# Designing a minibinder for ribosomal protein bL9

The target is large ribosomal subunit protein bL9 from an Actinomycetes bacterium.

Target sequence: MPDAVLLQDVAGVGSKGSVVAVSKGYLRNYLVPRKLAQPATKSSLAVAEQAVASQAAAKAQIAVHSAELAELLGNTTLTISRQAGDDGRLFGSVTNADVAEAIKEARGVDLDRRKIKLDEPIKQTGTFMVELELEGGVAATVKTMVVAQ

Starting binder: DRIRREMYMMLSRMNKRELARMYRRAKREVERFWSLFSREERRMARGFIKDIEKLVREVPPDDEEGVRELKQDLYGLLSNIEDSLEAARRAQ

Predicted complex (target, then binder):
């Protein structure tokens, strides 16, 4: 069974960029026509190895940048002013979109609001530790003070 | 992708006798719907049928590598049949 380099994830066979042994007929009549794999040659193996190395380097760089951002946010206190009653209840709420906007204003960082883990909108004044997920699965927490106008 | 993953896993559990039976059903499908296949689809089907006929004839049931090769070729043939029939349905 000849070796092939996968160009995409193939169920039951392997992950993108891996070298797998497959039947000659399967490679010729299924994998190659669908651009899911190519025959393993010296050049295609070298390209596959370089792609793996490039992907690993990119992932490591993302992890470094995300860790730096997590530290920055961990040292950041957001202040969000809202109208509230005498008992501290907000007339509206503070959503994950509002937290994302506050982060952008405070640090110039654009975050997808869906990455901000706010189970329910904040409906009262107080201090909240808001969790968020940065790129690469890196967790961060930002201190958020919701104050009365 | 989930359906194909499940098809692959179903075939992975079959012994040679079951694979040969599944192949004969697949070959009948190719013959029944031959007019719906493009020139390229027909060429790929003929290639698979030639390879699988040889494996069914020559690979003993206890040859794990030969049986694995048969599984891959049969998976490829079944997948190509499904794609060809789906394409024919969309063209209507």
């Amino acid at each position: 069974m000849p070796d092939a380099v996968l160009l995409q994830d193939v169920a039951g066979v392997g992950s993108k960029g891996s070298v797998v042994a497959v039947s000659k007929g399967y490679l010729r009549n299924y994998l190659v026509p669908r651009k899911l794999a190519q025959p393993a040659t010296k050049s295609s193996l070298a390209v596959a190895e370089q792609a793996v190395a490039s992907q690993a380097a990119a992932k490591a760089q993302i992890a470094v940048h995300s860790a730096e951002l997590a530290e920055l946010l961990g040292n950041t206190t957001l202040t969000i002013s809202r109208q509230a009653g005498d008992d501290g209840r907000l007339f509206g709420s503070v959503t994950n979109a509002d937290v994302a906007e506050a982060i952008k204003e405070a640090r110039g960082v654009d975050l997808d609001r869906r990455k901000i883990k706010l189970d329910e909108p904040i409906k009262q004044t107080g201090t909240f530790m808001v969790e968020l997920e940065l790129e690469g699965g890196v967790a961060a927490t930002v201190k958020t003070m919701v104050v009365a106008q | 992708d989930r359906i194909r993953r499940e098809m692959y896993m179903m075939l992975s559990r079959m012994n040679k006798r079951e694979l040969a039976r599944m192949y004969r059903r697949a070959k009948r499908e190719v013959e029944r719907f031959w007019s719906l296949f493009s020139r390229e689809e027909r060429r790929m089907a003929r290639g698979f049928i030639k390879d699988i006929e040889k494996l069914v004839r020559e690979v003993p049931p206890d040859d794990e590598e030969g049986v694995r090769e048969l599984k891959q070729d049969l998976y490829g043939l079944l997948s190509n049949i499904e794609d060809s029939l789906e394409a024919a349905r969309r063209a209507q």

All structures and outcomes here come from computational predictions of the interface, not from measurements.

## Polar side chains across the binding face

Problem: What do R4K and Y8Q in binder helix 1 do alongside Q72E in helix 4?

Solution: The variant ranks far worse, so the starting design remains the parent. Binder Tyr8 originally hydrogen-bonds to the target's Gly12 backbone, and Gln72 to its Ser23 backbone, while Arg4 lies near its like-charged Arg34. The variant cannot be placed reliably, leaving the cause unclear.

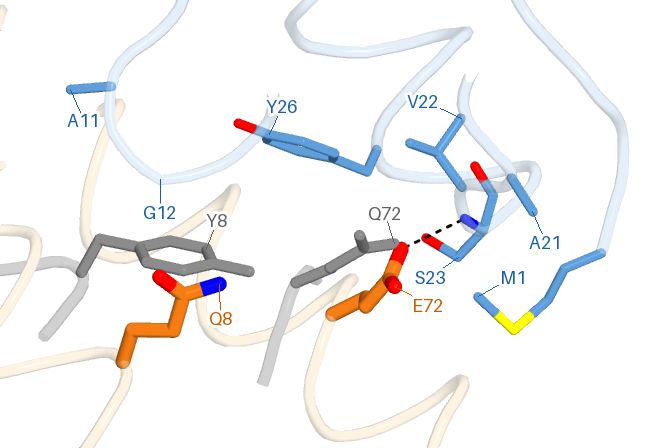
Q72E and Y8Q near target Gly12, Ser23 and Tyr26, with old side chains gray, new ones orange and target residues blue. Here and below, any dashes link polar atoms that lie close in one sampled model; only those that persist from model to model count as bonds in the text.

Problem: How does D51L in helix 3 fare?

Solution: Predicted affinity is far lower. Leucine cannot form binder Asp51's salt bridge to target Arg28, and no trustworthy pose emerges, suggesting that this charge pair anchors the binder.

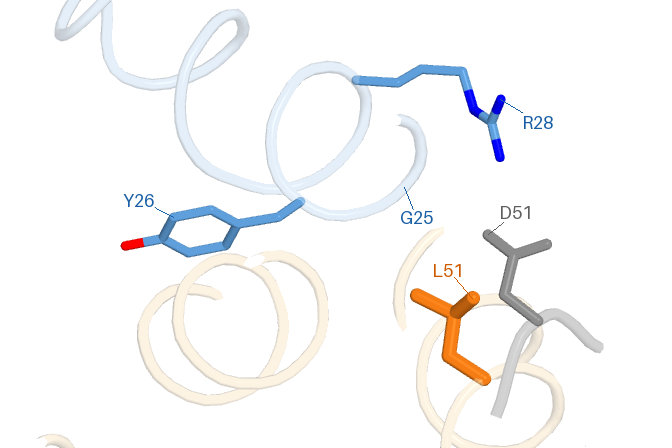
D51L, laid onto the parent's pose, near target Arg28.

Problem: What follows from S79Q in helix 4?

Solution: This variant is predicted to bind more tightly and becomes the parent. Binder Ser79 rests against target Tyr30; the longer glutamine keeps that contact and also reaches target Tyr26, packing and hydrogen-bonding there. Among other shifts, binder Asp51 gains a hydrogen bond to target Asn29.

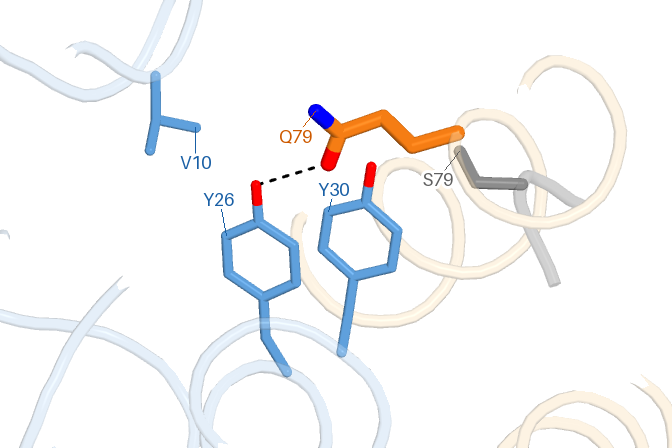
S79Q beside target Tyr26 and Tyr30.

Problem: What happens when D51M accompanies Q72E?

Solution: The pair ranks far worse and yields no dependable pose. Methionine cannot pair with target Arg28 as aspartate does, and glutamate brings charge where binder Gln72 lies against target Val22 and Tyr26. Either could be responsible.

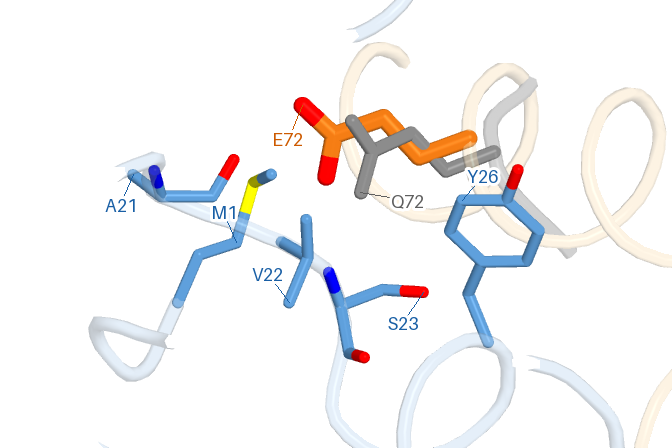
Q72E, overlaid on the parent's pose, near target Val22, Ser23 and Tyr26.

## Around the target's N-terminus and tyrosines

Problem: How do F48W in helix 3 and R68A in helix 4 compare with the parent?

Solution: Binding is predicted to be much weaker. Tryptophan keeps binder Phe48's contacts with target Asn29 and Tyr30 but loses Tyr26, while alanine hardly reaches target Met1, which binder Arg68 touches. Both losses may contribute.

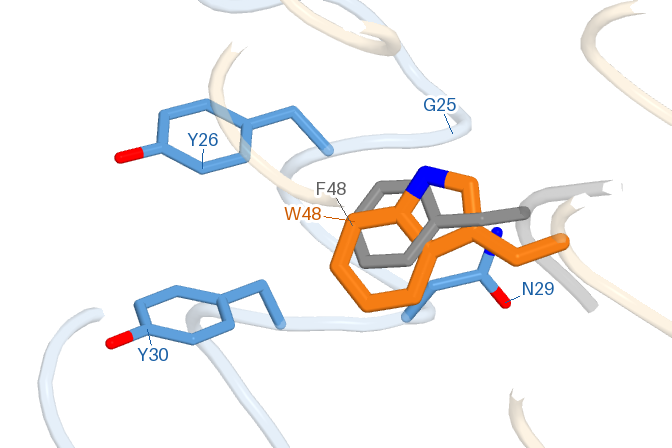
F48W near target Tyr26, Asn29 and Tyr30.

Problem: What does the charge reversal E65K in helix 4 do?

Solution: Predicted affinity is essentially unchanged, and the parent stays. Either side chain only grazes target Met1, which probably explains the indifference.

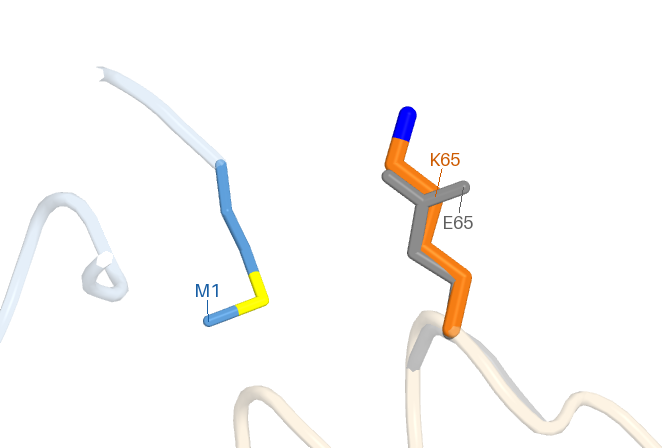
E65K near target Met1.

Problem: Where do Q72I, Y75F and D83E, all in helix 4, leave the design?

Solution: It ranks far worse. Isoleucine loses binder Gln72's hydrogen bond to the target's Ser23 backbone. Phenylalanine, lacking binder Tyr75's hydroxyl, loses the bond to the target's Ala11 backbone and most contact with its Tyr26. Binder Glu83 preserves the salt bridge to target Arg34, making the other mutations likelier causes.

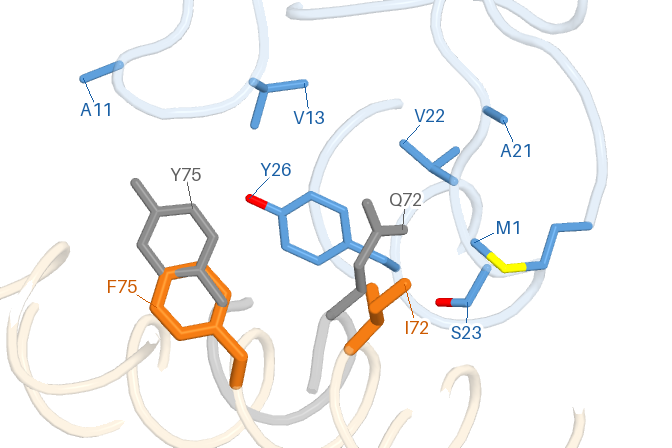
Q72I and Y75F near target Ala11, Ser23 and Tyr26.

Problem: What comes of combining R5L in helix 1 with Q79L?

Solution: The variant is predicted to bind far more weakly. Binder position 5 only skims target Ala11 and Gly12 either way. Binder Leu79 retains target Tyr30 but gives up the packing and hydrogen bond with Tyr26, probably the costlier change.

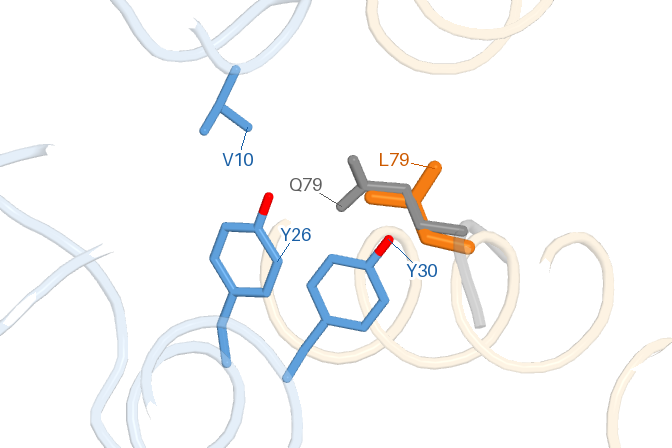
Q79L beside target Tyr26 and Tyr30.

Problem: How does D51N perform together with Q79V?

Solution: The combination ranks far worse, with no reliable placement. Asparagine lacks the charge that pairs with target Arg28, and valine's side chain cannot hydrogen-bond to target Tyr26. Their effects cannot be separated.

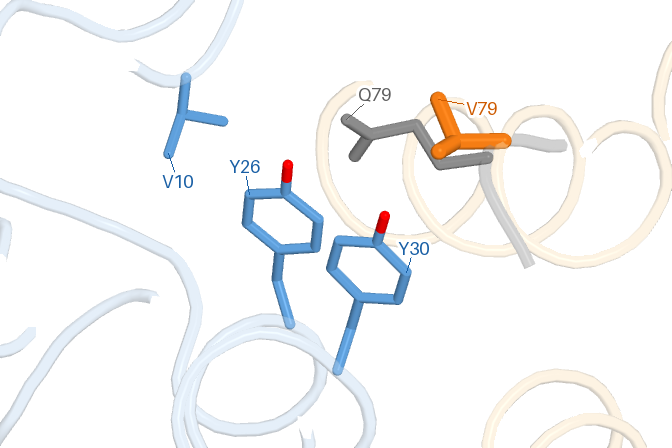
Q79V near target Tyr26 and Tyr30.

## Binder helices 1 and 4

Problem: What is the effect of Y8F?

Solution: It ranks about level with the parent, which is retained. Both rings lie against target Gly12, so binder Tyr8's hydroxyl appears dispensable here.

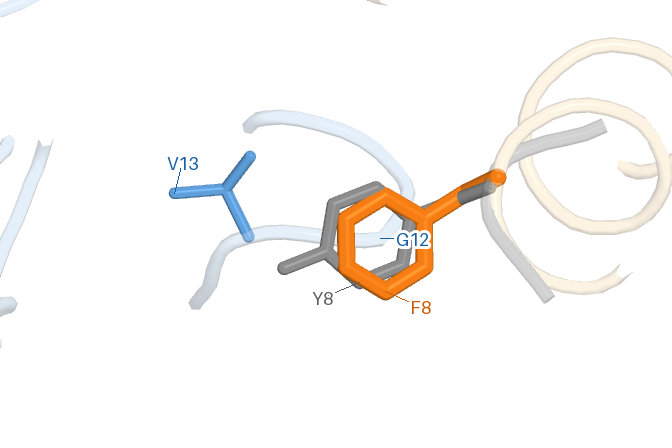
Y8F beside target Gly12 and Val13.

Problem: What about D1E, in the binder's N-terminal loop, with D83M?

Solution: Predicted affinity is much lower. Methionine still touches target Tyr30 and Arg34 but loses binder Asp83's hydrogen bond and salt bridge to them, suggesting that packing alone is insufficient. Binder Glu1 also loosens contact with target Ala11 and may share the blame.

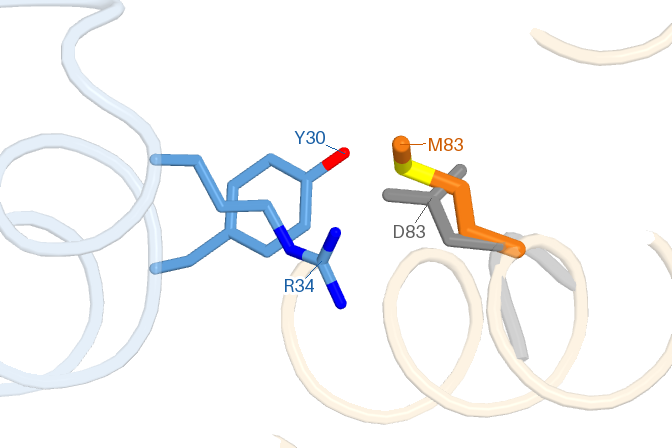
D83M near target Tyr30 and Arg34.

Problem: How does the design respond to Q72L with Q79V?

Solution: It ranks far worse, and its pose is uncertain. The parent's glutamines combine packing with hydrogen bonds to target Ser23 and Tyr26; hydrocarbon side chains can offer only packing, a plausible reason.

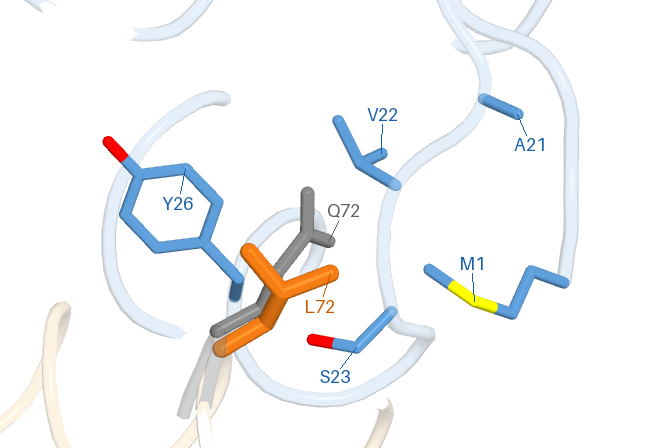
Q72L near target Val22, Ser23 and Tyr26.

Problem: What does Y75V do alone?

Solution: Far weaker binding is predicted. Binder Tyr75 spans the target's Ala11 backbone and Tyr26, whereas valine makes no lasting contact. Binder Gln79 also loses its hydrogen bond to target Tyr26, so Tyr75 may organize its neighbors.

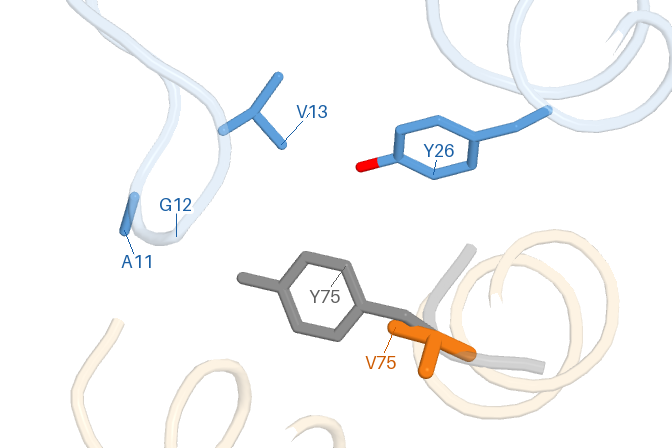
Y75V near target Ala11 and Tyr26.

Problem: And Y8Q alone?

Solution: Predicted affinity is far lower. Glutamine scarcely meets target Gly12, and binder Tyr75 loses its hold on target Ala11 and Tyr26. Since phenylalanine is tolerated, the aromatic ring seems to be what matters at binder position 8.

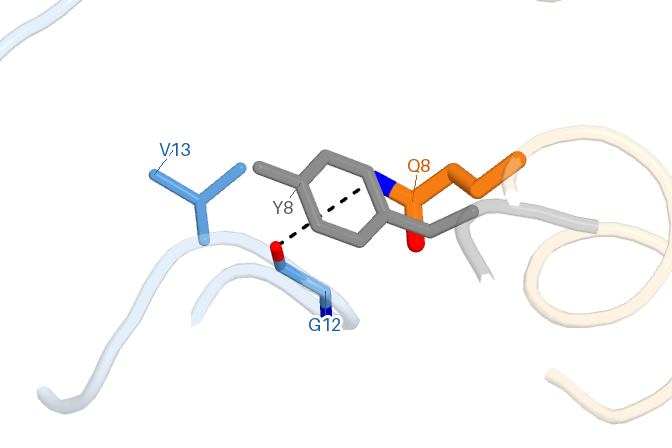
Y8Q beside target Gly12 and Val13.

## Binder helix 3 and its neighbors

Problem: What results from E41D in helix 3 with R68E?

Solution: Predicted affinity is higher, and both mutations enter the parent. Binder Asp41 forms a salt bridge with target Arg34, which the glutamate only brushes. Binder Glu68 keeps the contact with target Met1, and binder Gln72 gains a hydrogen bond to the target's Ala21 backbone. The new bridge may help, but neither mutation is tested alone.

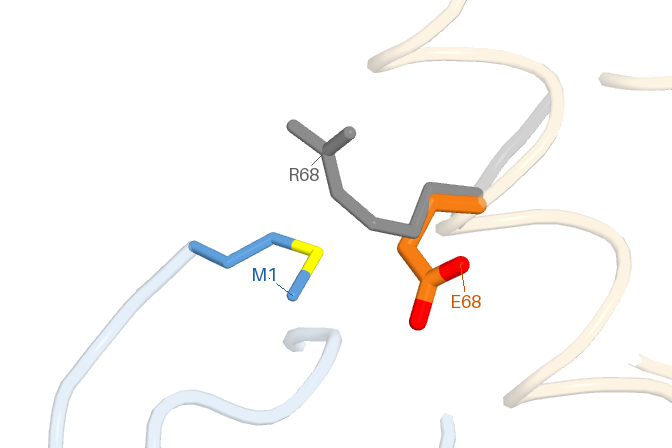
R68E beside target Met1.

Problem: How do M22R in helix 2 and M44W and F48L in helix 3 fare together?

Solution: The variant ranks better and becomes the parent. Binder position 22 makes no consistent target contact before or after. Binder Trp44 lays its broad ring against target Asn29 and Pro33, where methionine meets Pro33 and Arg34. Binder Leu48 keeps target Asn29 but leaves Tyr26 and Tyr30. These contacts do not clearly explain the gain.

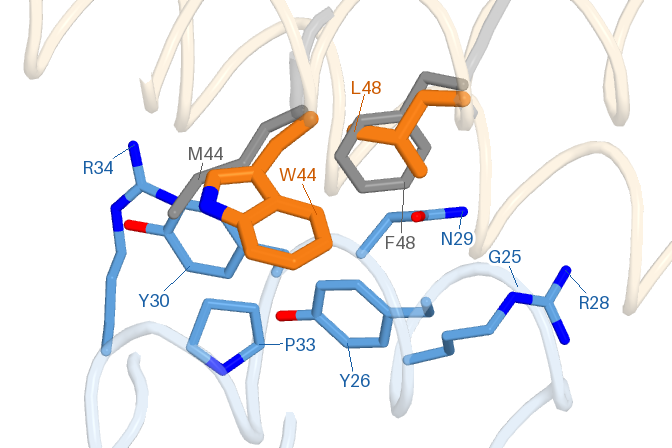
M44W and F48L near target Tyr26, Asn29, Tyr30 and Pro33.

Problem: What happens with R5Q, L48E and N80Q, in helices 1, 3 and 4?

Solution: The variant is predicted to bind far more weakly and is not kept. Binder Gln5 adds a hydrogen bond to the target's Gly12 backbone, and Glu48 adds one to its Asn29. Binder position 80 still touches target Tyr30, while binder Tyr8 loses target Val13. Partly burying the new glutamate's charge may cost more than these bonds repay, though the contacts do not settle it.

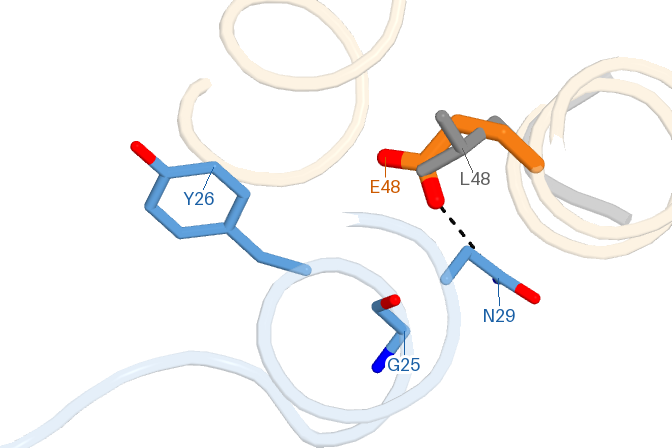
L48E near target Gly25, Tyr26 and Asn29.

## The whole interface

The best design carries E41D, R68E, S79Q, M22R, M44W and F48L. It ranks far better than the start, and its interface is confidently predicted.

Final binder: DRIRREMYMMLSRMNKRELARRYRRAKREVERFWSLFSREDRRWARGLIKDIEKLVREVPPDDEEGVEELKQDLYGLLQNIEDSLEAARRAQ

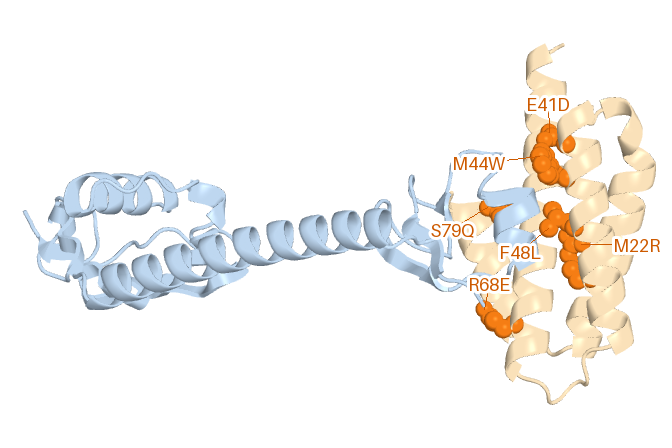
The final complex, with the target pale blue, the binder pale orange and side chains that differ from the start as orange spheres.

The predictions favor acidic binder residues facing the target's arginines: Asp51 opposite target Arg28, and Asp41 and Asp83 opposite target Arg34. Around target Tyr26 they favor side chains that both pack and hydrogen-bond, namely binder Gln72, Tyr75 and Gln79. They also favor an aromatic ring at binder position 8, against target Gly12. Binder Trp44 and Leu48 appear to suit the surface around target Asn29, though the evidence comes only from a combined variant.

The clearest things to avoid, by these predictions, are replacing binder Asp51 with leucine, Tyr75 with valine, or Tyr8 with glutamine. Combined variants also argue, less directly, against purely hydrophobic side chains at binder positions 72, 79 and 83, and against glutamate at 48 or 72.